The target is an aspartyl protease from Pedobacter: MRPISIPLILISLQDDGFHLLVEIVVFGQKLFAVVDTGASRSVFDKTFVKEHLKELEHSEETQATTLFSTSSTLQAIIPTIKIGSLVLKDYETVALDLETVNQAYENLGHPPIIGILGSDLLLKYQAVINYKKMKLYLYR

The starting binder is a nanobody (VHH) of 116 residues: QLQLVESGGGLVQAGGSMRLSCAASGSISAYAVGWHRQAPGKQRELVAAILLDVTNYDDSVKGRFTISRDNTKNTVYLQMNSLKVEDTAVYYCARSGSPLGPDGYWGQGTQVTVSS

Folding the sequences together gives this model.
Amino acid sequence: MRPISIPLILISLQDDGFHLLVEIVVFGQKLFAVVDTGASRSVFDKTFVKEHLKELEHSEETQATTLFSTSSTLQAIIPTIKIGSLVLKDYETVALDLETVNQAYENLGHPPIIGILGSDLLLKYQAVINYKKMKLYLYR
Amino acid sequence: QLQLVESGGGLVQAGGSMRLSCAASGSISAYAVGWHRQAPGKQRELVAAILLDVTNYDDSVKGRFTISRDNTKNTVYLQMNSLKVEDTAVYYCARSGSPLGPDGYWGQGTQVTVSS
Repeated sequence: MRPISIPLILISLQDDGFHLLVEIVVFGQKLFAVVDTGASRSVFDKTFVKEHLKELEHSEETQATTLFSTSSTLQAIIPTIKIGSLVLKDYETVALDLETVNQAYENLGHPPIIGILGSDLLLKYQAVINYKKMKLYLYR
Repeated sequence: QLQLVESGGGLVQAGGSMRLSCAASGSISAYAVGWHRQAPGKQRELVAAILLDVTNYDDSVKGRFTISRDNTKNTVYLQMNSLKVEDTAVYYCARSGSPLGPDGYWGQGTQVTVSS
């Protein structure tokens, strides 16, 4: 089977290393997510999700103390996420505040992110991070 | 498993100063690190966090508390000045489990008591 191939964008955090971005499509918009093999779950920006969902699944707002915010987290279903030719429908996810990350990225001249692609998604699609070619490969 | 150990807590008079330290058993570079507190009968709340060059403070501590880190010592600090009775709480150190992920590690906490 031929994998889905998506360009990786390497961004410098100066003395603190590098991050890898991929372009995704969410709510019809081309936006960036960071690829984070150390994150156990994929997450999306709470403000972005709330602004674009007309109907949210709000059985309850979980009062979670995150490391960067006292904001609650939100469980949501995103209708469609596209990663290259991969289409994810009715994607259940957790939304949390990414403002601190995006502020740090802005200070370094990098684009904002709307999400973090974590191990749950990467494992499900047998992800390969190819640093030589700067590609993310996903397998259906 | 990453271990986080807080120290420096104790009893202090209102208006006083105290410095908390958090020693990590592993790297804190490129991770978000921070301090939370929990007063009796209240929920745990963020006090201060640092990610790269960005700091974030709860409004109640702005101008009085300063977070800093020393990546070569894997240590996070909280300098607390102009302490008030309402700053009384158990203070917890935390580090993200991945550079940007929602997961994290927590210390056992250190008690800070501010007497009037």

The site includes the target's Leu13 to His19 stretch, its Asp36 to Ser40 loop, a second loop carrying Leu67 and Phe68, and a helical face from Thr100 to Leu108. Every structure here is modelled, and every verdict on binding is a prediction drawn from those models, with nothing measured. Numbering runs sequentially along each chain and follows no antibody scheme. Each variant is compared with the parent sequence, meaning the best design up to that point.

Could Ser98Leu and Leu100Arg, both in CDR3, cost the binder some of its grip?

Result: Yes, the predicted grip loosens greatly. In the parent sequence, Ser98 hydrogen-bonds to target Asp36, while Leu100 nestles among target His19, Val34, Val101 and Ile116. The variant has no reliable pose. Burying a charge in that largely hydrophobic pocket is probably costly, though either substitution could be responsible.

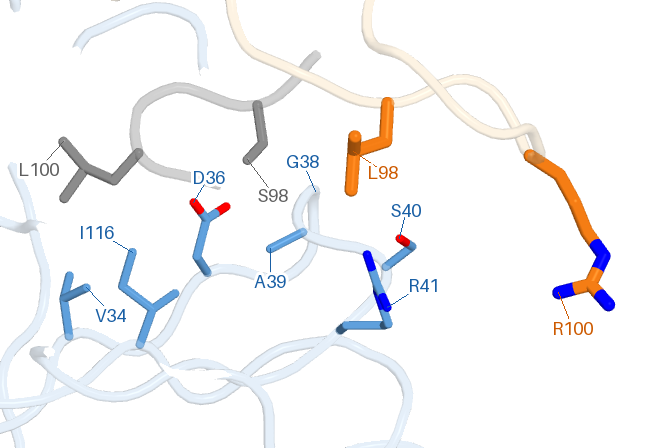
Ser98Leu and Leu100Arg are overlaid on the parent pose near target Val34, Asp36 and Ile116, with old side chains gray, new ones orange and target residues blue. These views use one predicted model apiece and draw its polar contacts as dashes; the text follows the consensus of the predictions, so the two can differ.

Do Ala30Lys in CDR1 and Ser98Lys leave affinity intact?

Result: No, predicted affinity drops steeply. Binder Ala30 rests against target Asp16, and Ser98 fits beside target Gly38 and Ala39. Lysines might seem suited to the nearby aspartates, but the variant cannot be placed with confidence, perhaps because such long side chains lack room.

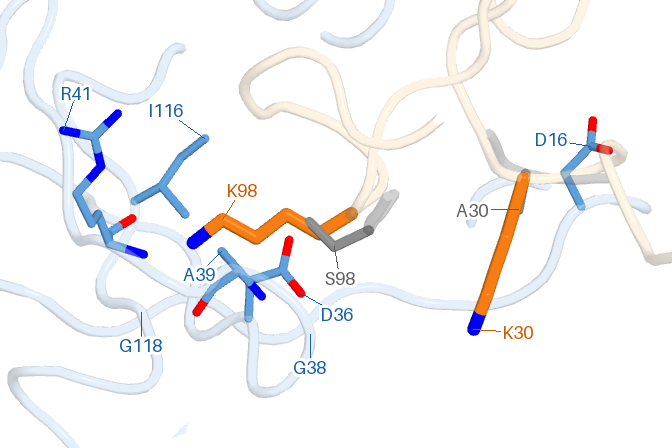
Ala30Lys and Ser98Lys are overlaid on the parent pose near target Asp16, Asp36 and Gly38.

True or false: the CDR3 variant with Ser96His and Gly101Ala would outperform the parent sequence.

Result: False, it is expected to underperform. Binder Ser96 only grazes target Leu67 and Phe68, and Gly101 lightly brushes target Asp36, Ala39, Phe68 and Ile116. The new pose is uncertain, but residues with so little contact may matter by being small.

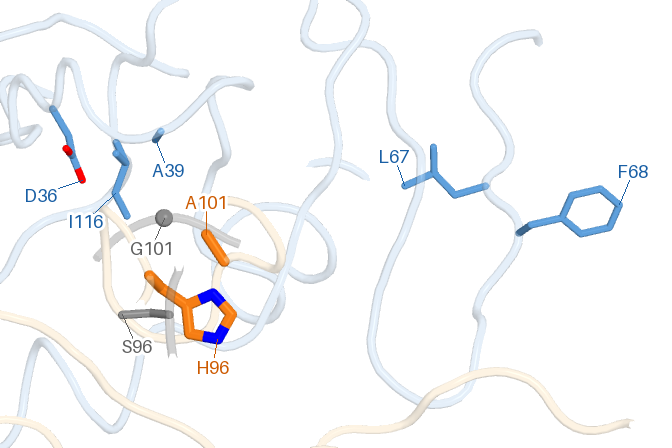
Ser96His and Gly101Ala appear with target Asp36, Leu67 and Phe68.

Is the variant with Pro102Asp and Asp103Ile, further along CDR3, worth synthesizing for tighter binding?

Result: Yes, likely so, as predicted binding improves. Pro102 lay against target Val43, and Asp103 hydrogen-bonded to target Ser40. Now Asp102 takes over Ser40 and also bonds to target Thr65 and the Gly38 backbone, while Ile103 meets target Leu67 and pairs its backbone with that of Thr65. The polar and hydrophobic groups appear better matched to their neighbours, although the pose shifts and CDR1 loses contacts with target Asp16 and Phe68. Both substitutions carry forward.

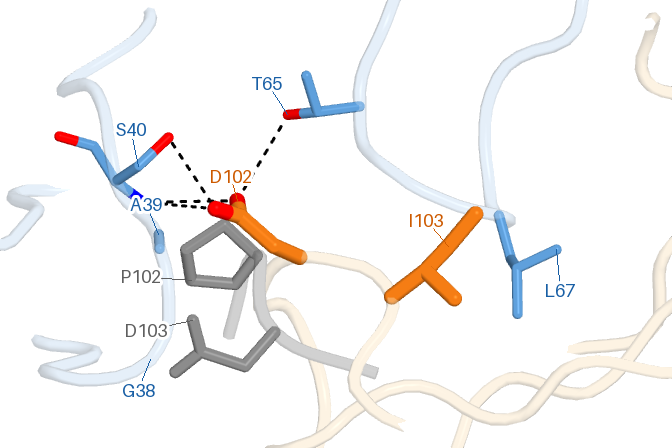
Pro102Asp and Asp103Ile appear with target Gly38, Ser40, Thr65 and Leu67, the old binder overlaid on the new pose.

What is the binding outcome of Asp53Tyr in CDR2 together with Ser98Ile?

Result: A large predicted reduction. The substitutions remove the side chains that hydrogen-bond to target Asn107 and Asp36, respectively, and no dependable pose emerges. Both lost polar contacts and added bulk could contribute.

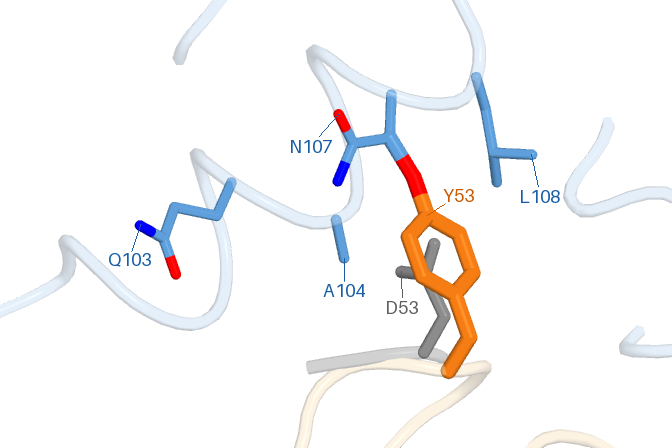
Asp53Tyr appears with target Gln103, Ala104, Asn107 and Leu108.

Could Ala32Tyr in CDR1 and Ser98Asp weaken the binder's hold?

Result: No, the modelled hold tightens. Where Ala32 touched target Leu67, the larger Tyr32 reaches target Phe68 and Thr100. Asp98 trades the serine's bond to target Asp36 for a backbone-to-backbone bond with Gly38. Binder Ala30 also gains contacts with target Leu13, Gly17 and His19, while some packing elsewhere is lost. Neither substitution can take sole credit, and both join the parent sequence.

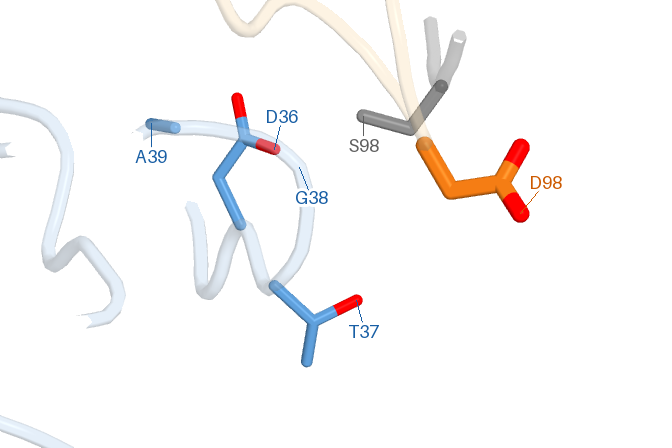
Ser98Asp appears beside the target loop from Asp36 to Ala39.

Does Gly97Thr in CDR3 preserve affinity?

Result: No, computed affinity falls sharply. Binder Gly97 hardly contacts the target, just skimming Gly38, so lost contacts do not explain this, and the variant has no trustworthy pose. Glycine permits tight spacing and backbone angles that branched threonine resists, and the loop may need that freedom.

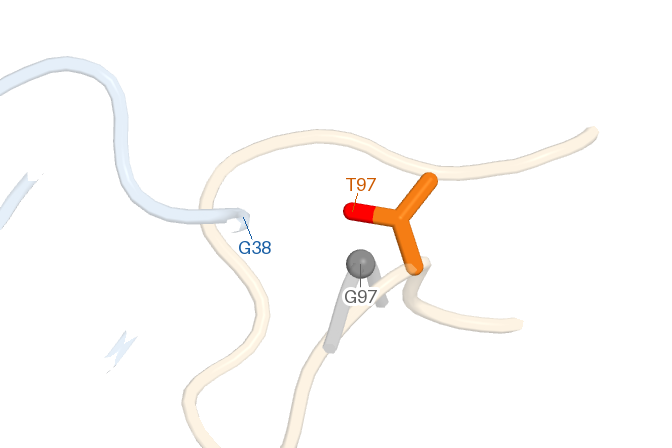
Gly97Thr appears beside target Gly38.

True or false: Leu51Ile with Asp53Pro, both in CDR2, would bind better than the parent sequence.

Result: False, the variant is predicted to bind far worse. Binder Leu51 leans on Val101 and Ala104 of the target helix, whereas Asp53 has no consistent partner in this parent. With no convincing pose to inspect, we can only infer that isoleucine's branching or proline's rigidity distorts CDR2.

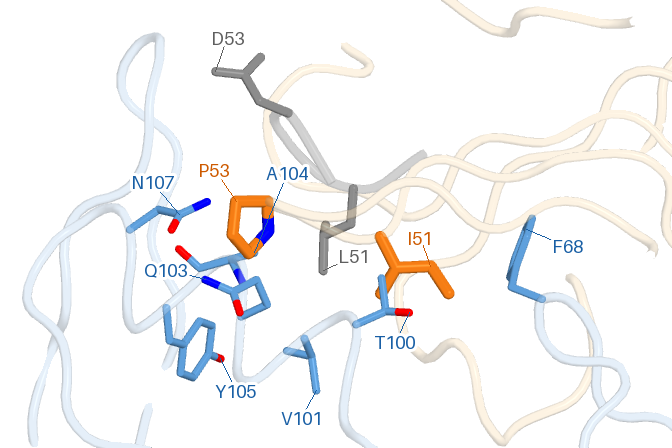
Leu51Ile and Asp53Pro are overlaid on the parent pose near target Val101, Ala104 and Asn107.

Would the variant with Tyr32Gly and Gly97His be worth making for a tighter complex?

Result: No, it is expected to bind much more weakly. Gly32 gives up the ring that meets target Phe68 and Thr100, and His97 puts bulk where glycine lay close to target Gly38. The pose is unresolved, but a gap at one position and crowding at the other are plausible.

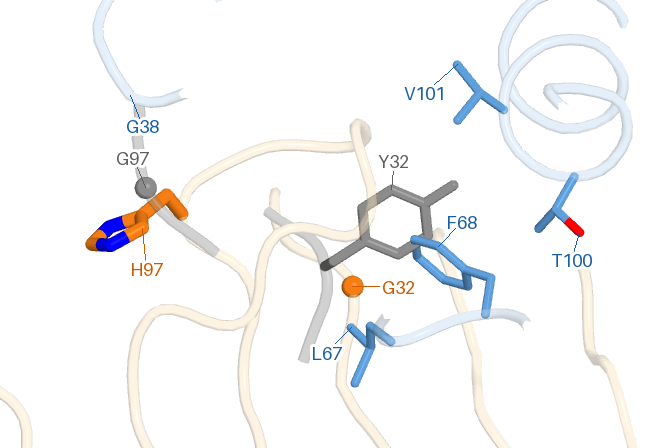
Tyr32Gly and Gly97His appear with target Gly38, Phe68 and Thr100.

What happens to binding with Ser29Met in CDR1 and Arg95Thr in CDR3?

Result: A large reduction is predicted. Binder Ser29 sits against target Asp15, and Arg95 makes only glancing contact with target Phe68. These modest contacts do not account for the loss, and the variant's placement is too doubtful to add anything.

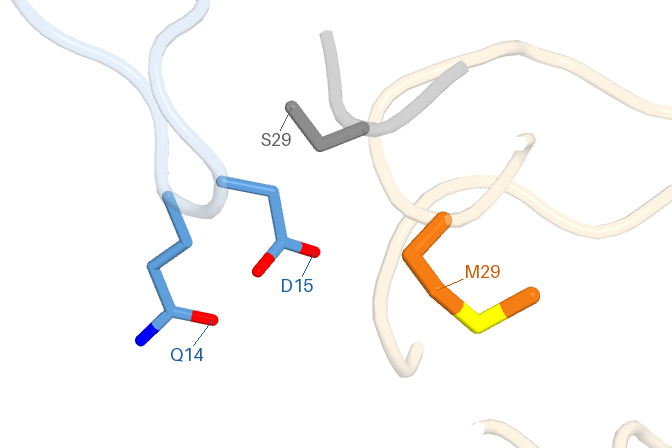
Ser29Met appears with target Gln14 and Asp15.

Could Leu52Val and Val54Leu in CDR2 cost the binder some grip?

Result: Yes, the computed grip loosens a great deal. Val52 keeps the leucine's contacts with target Gln14, Ala104 and Leu108 and adds Leu13, while Leu54 meets target Thr100, Gln103 and Ala104 as valine did. Farther away, binder Ser29 gains a bond to target Gly17, but binder Ala30, Tyr32 and His36 lose contacts with target Leu13, Thr100 and Leu67, respectively. The reshaped CDR2 may sit differently on the helix and disturb the rest of the interface.

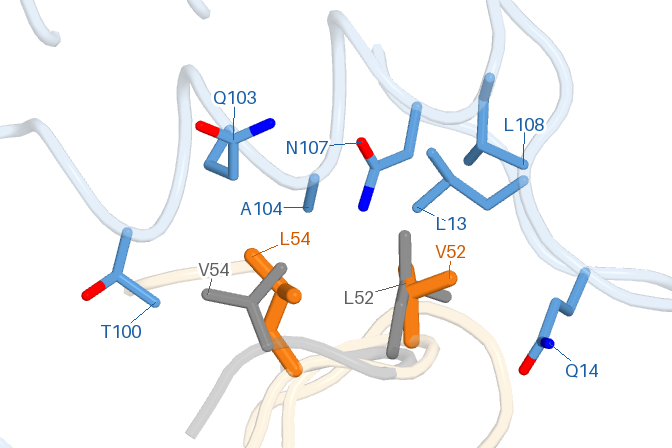
Leu52Val and Val54Leu appear with target Leu13, Gln14, Thr100, Ala104 and Leu108.

Does affinity stay intact with Gly101Asn and Asp102Gln in CDR3?

Result: No, predicted affinity drops markedly. The backbone of binder Gly101 hydrogen-bonds to target Asp36, and Asp102 bonds to target Gly38 and Ser40. The variant finds no clear pose. Adding a side chain at 101 or lengthening the one at 102 could upset this closely spaced network.

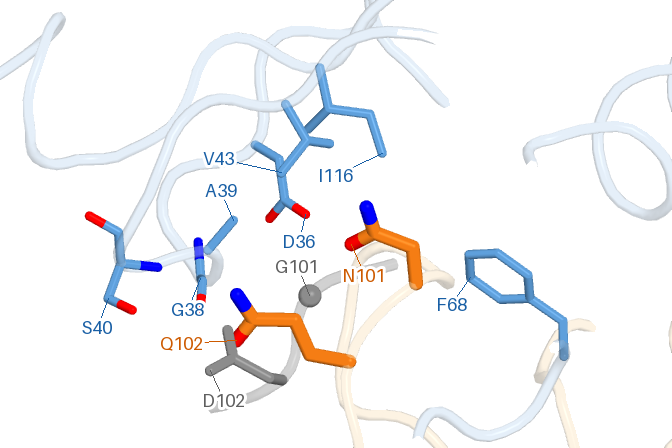
Gly101Asn and Asp102Gln appear with target Asp36, Gly38 and Ser40.

True or false: Val33Arg in CDR1 with Gly101His would beat the parent sequence.

Result: False, its predicted binding falls far short. Binder Val33 scarcely reaches target Phe68, while Gly101 lies close enough to bond to target Asp36. The new geometry is uncertain. Alanine, asparagine and histidine at 101 all accompany losses, suggesting little spare room, although none is tested alone.

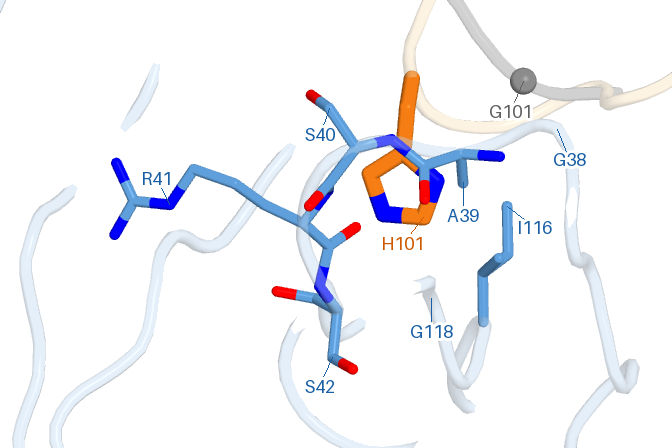
Gly101His is overlaid on the parent pose near target Gly38, Ala39, Ser40 and Ile116.

Is the Tyr32Leu variant worth synthesizing if tighter binding is the goal?

Result: Yes, probably, since modelled binding improves. Tyr32 spanned target Phe68 and Thr100, whereas Leu32 engages both Leu67 and Phe68. A compact hydrophobic side chain seems to fit this pair better than a long ring with a polar tip. Binder Asp102 gains packing against target Ser40, though framework His36 and Trp106 each lose an interaction with target Leu67. The gain belongs to this single substitution, which is kept.

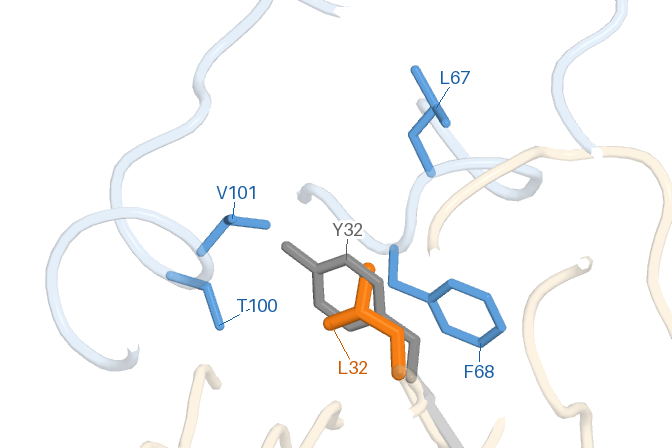
Tyr32Leu appears with target Leu67, Phe68, Thr100 and Val101.

What is the binding outcome of Leu52Val with Val54Ala?

Result: A predicted improvement, and both are kept. Leu52 touched target Gln14 and Leu108, and Val52 adds Leu13 and Ala104. Ala54 retains the valine's contacts with target Thr100, Gln103 and Ala104, and binder Ser29 picks up target Asp15. Val52 also appears in the much poorer Leu54 variant, which suggests that the helix favors a small residue at binder position 54. However, the two parents differ at position 32, so the comparison is imperfect.

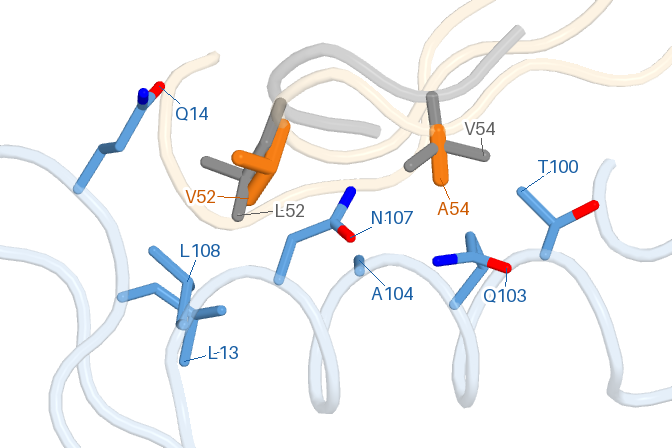
Leu52Val and Val54Ala appear with target Leu13, Gln14, Thr100, Ala104 and Leu108.

The best design of the series, predicted to bind far better than the start, carries Ala32Leu, Leu52Val, Val54Ala, Ser98Asp, Pro102Asp and Asp103Ile: QLQLVESGGGLVQAGGSMRLSCAASGSISAYLVGWHRQAPGKQRELVAAILVDATNYDDSVKGRFTISRDNTKNTVYLQMNSLKVEDTAVYYCARSGDPLGDIGYWGQGTQVTVSS

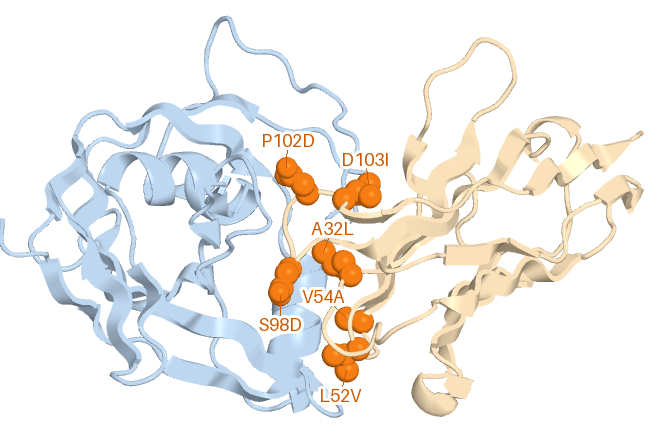
The whole final complex shows the target in pale blue, the binder in pale orange and the side chains that differ from the start as orange spheres.

So what does this target want from a binder? Along its Asp36 to Ser40 loop, the predictions favor a close-fitting CDR3 that makes backbone hydrogen bonds. That means a short polar residue such as aspartate at 98, glycines at 97 and 101, and aspartate at 102 to engage target Ser40. Binder Leu100 supplies a hydrophobic anchor against target His19, Phe68 and Val101.

Around target Leu67 and Phe68, the models favor aliphatic side chains, with binder Leu32 and Ile103 supported by framework His36 and Leu46. Against the target helix, they favor the binder's compact run of Leu51, Val52 and Ala54, with Asp53 able to bond to target Asn107.

The predictions argue against replacing binder Gly97 or Gly101, placing leucine, isoleucine or lysine at 98, putting arginine at 100, enlarging 54, or introducing proline or tyrosine at 53. Of these warnings, only Gly97Thr rests on a substitution made alone, and the rest are inferred from pairs.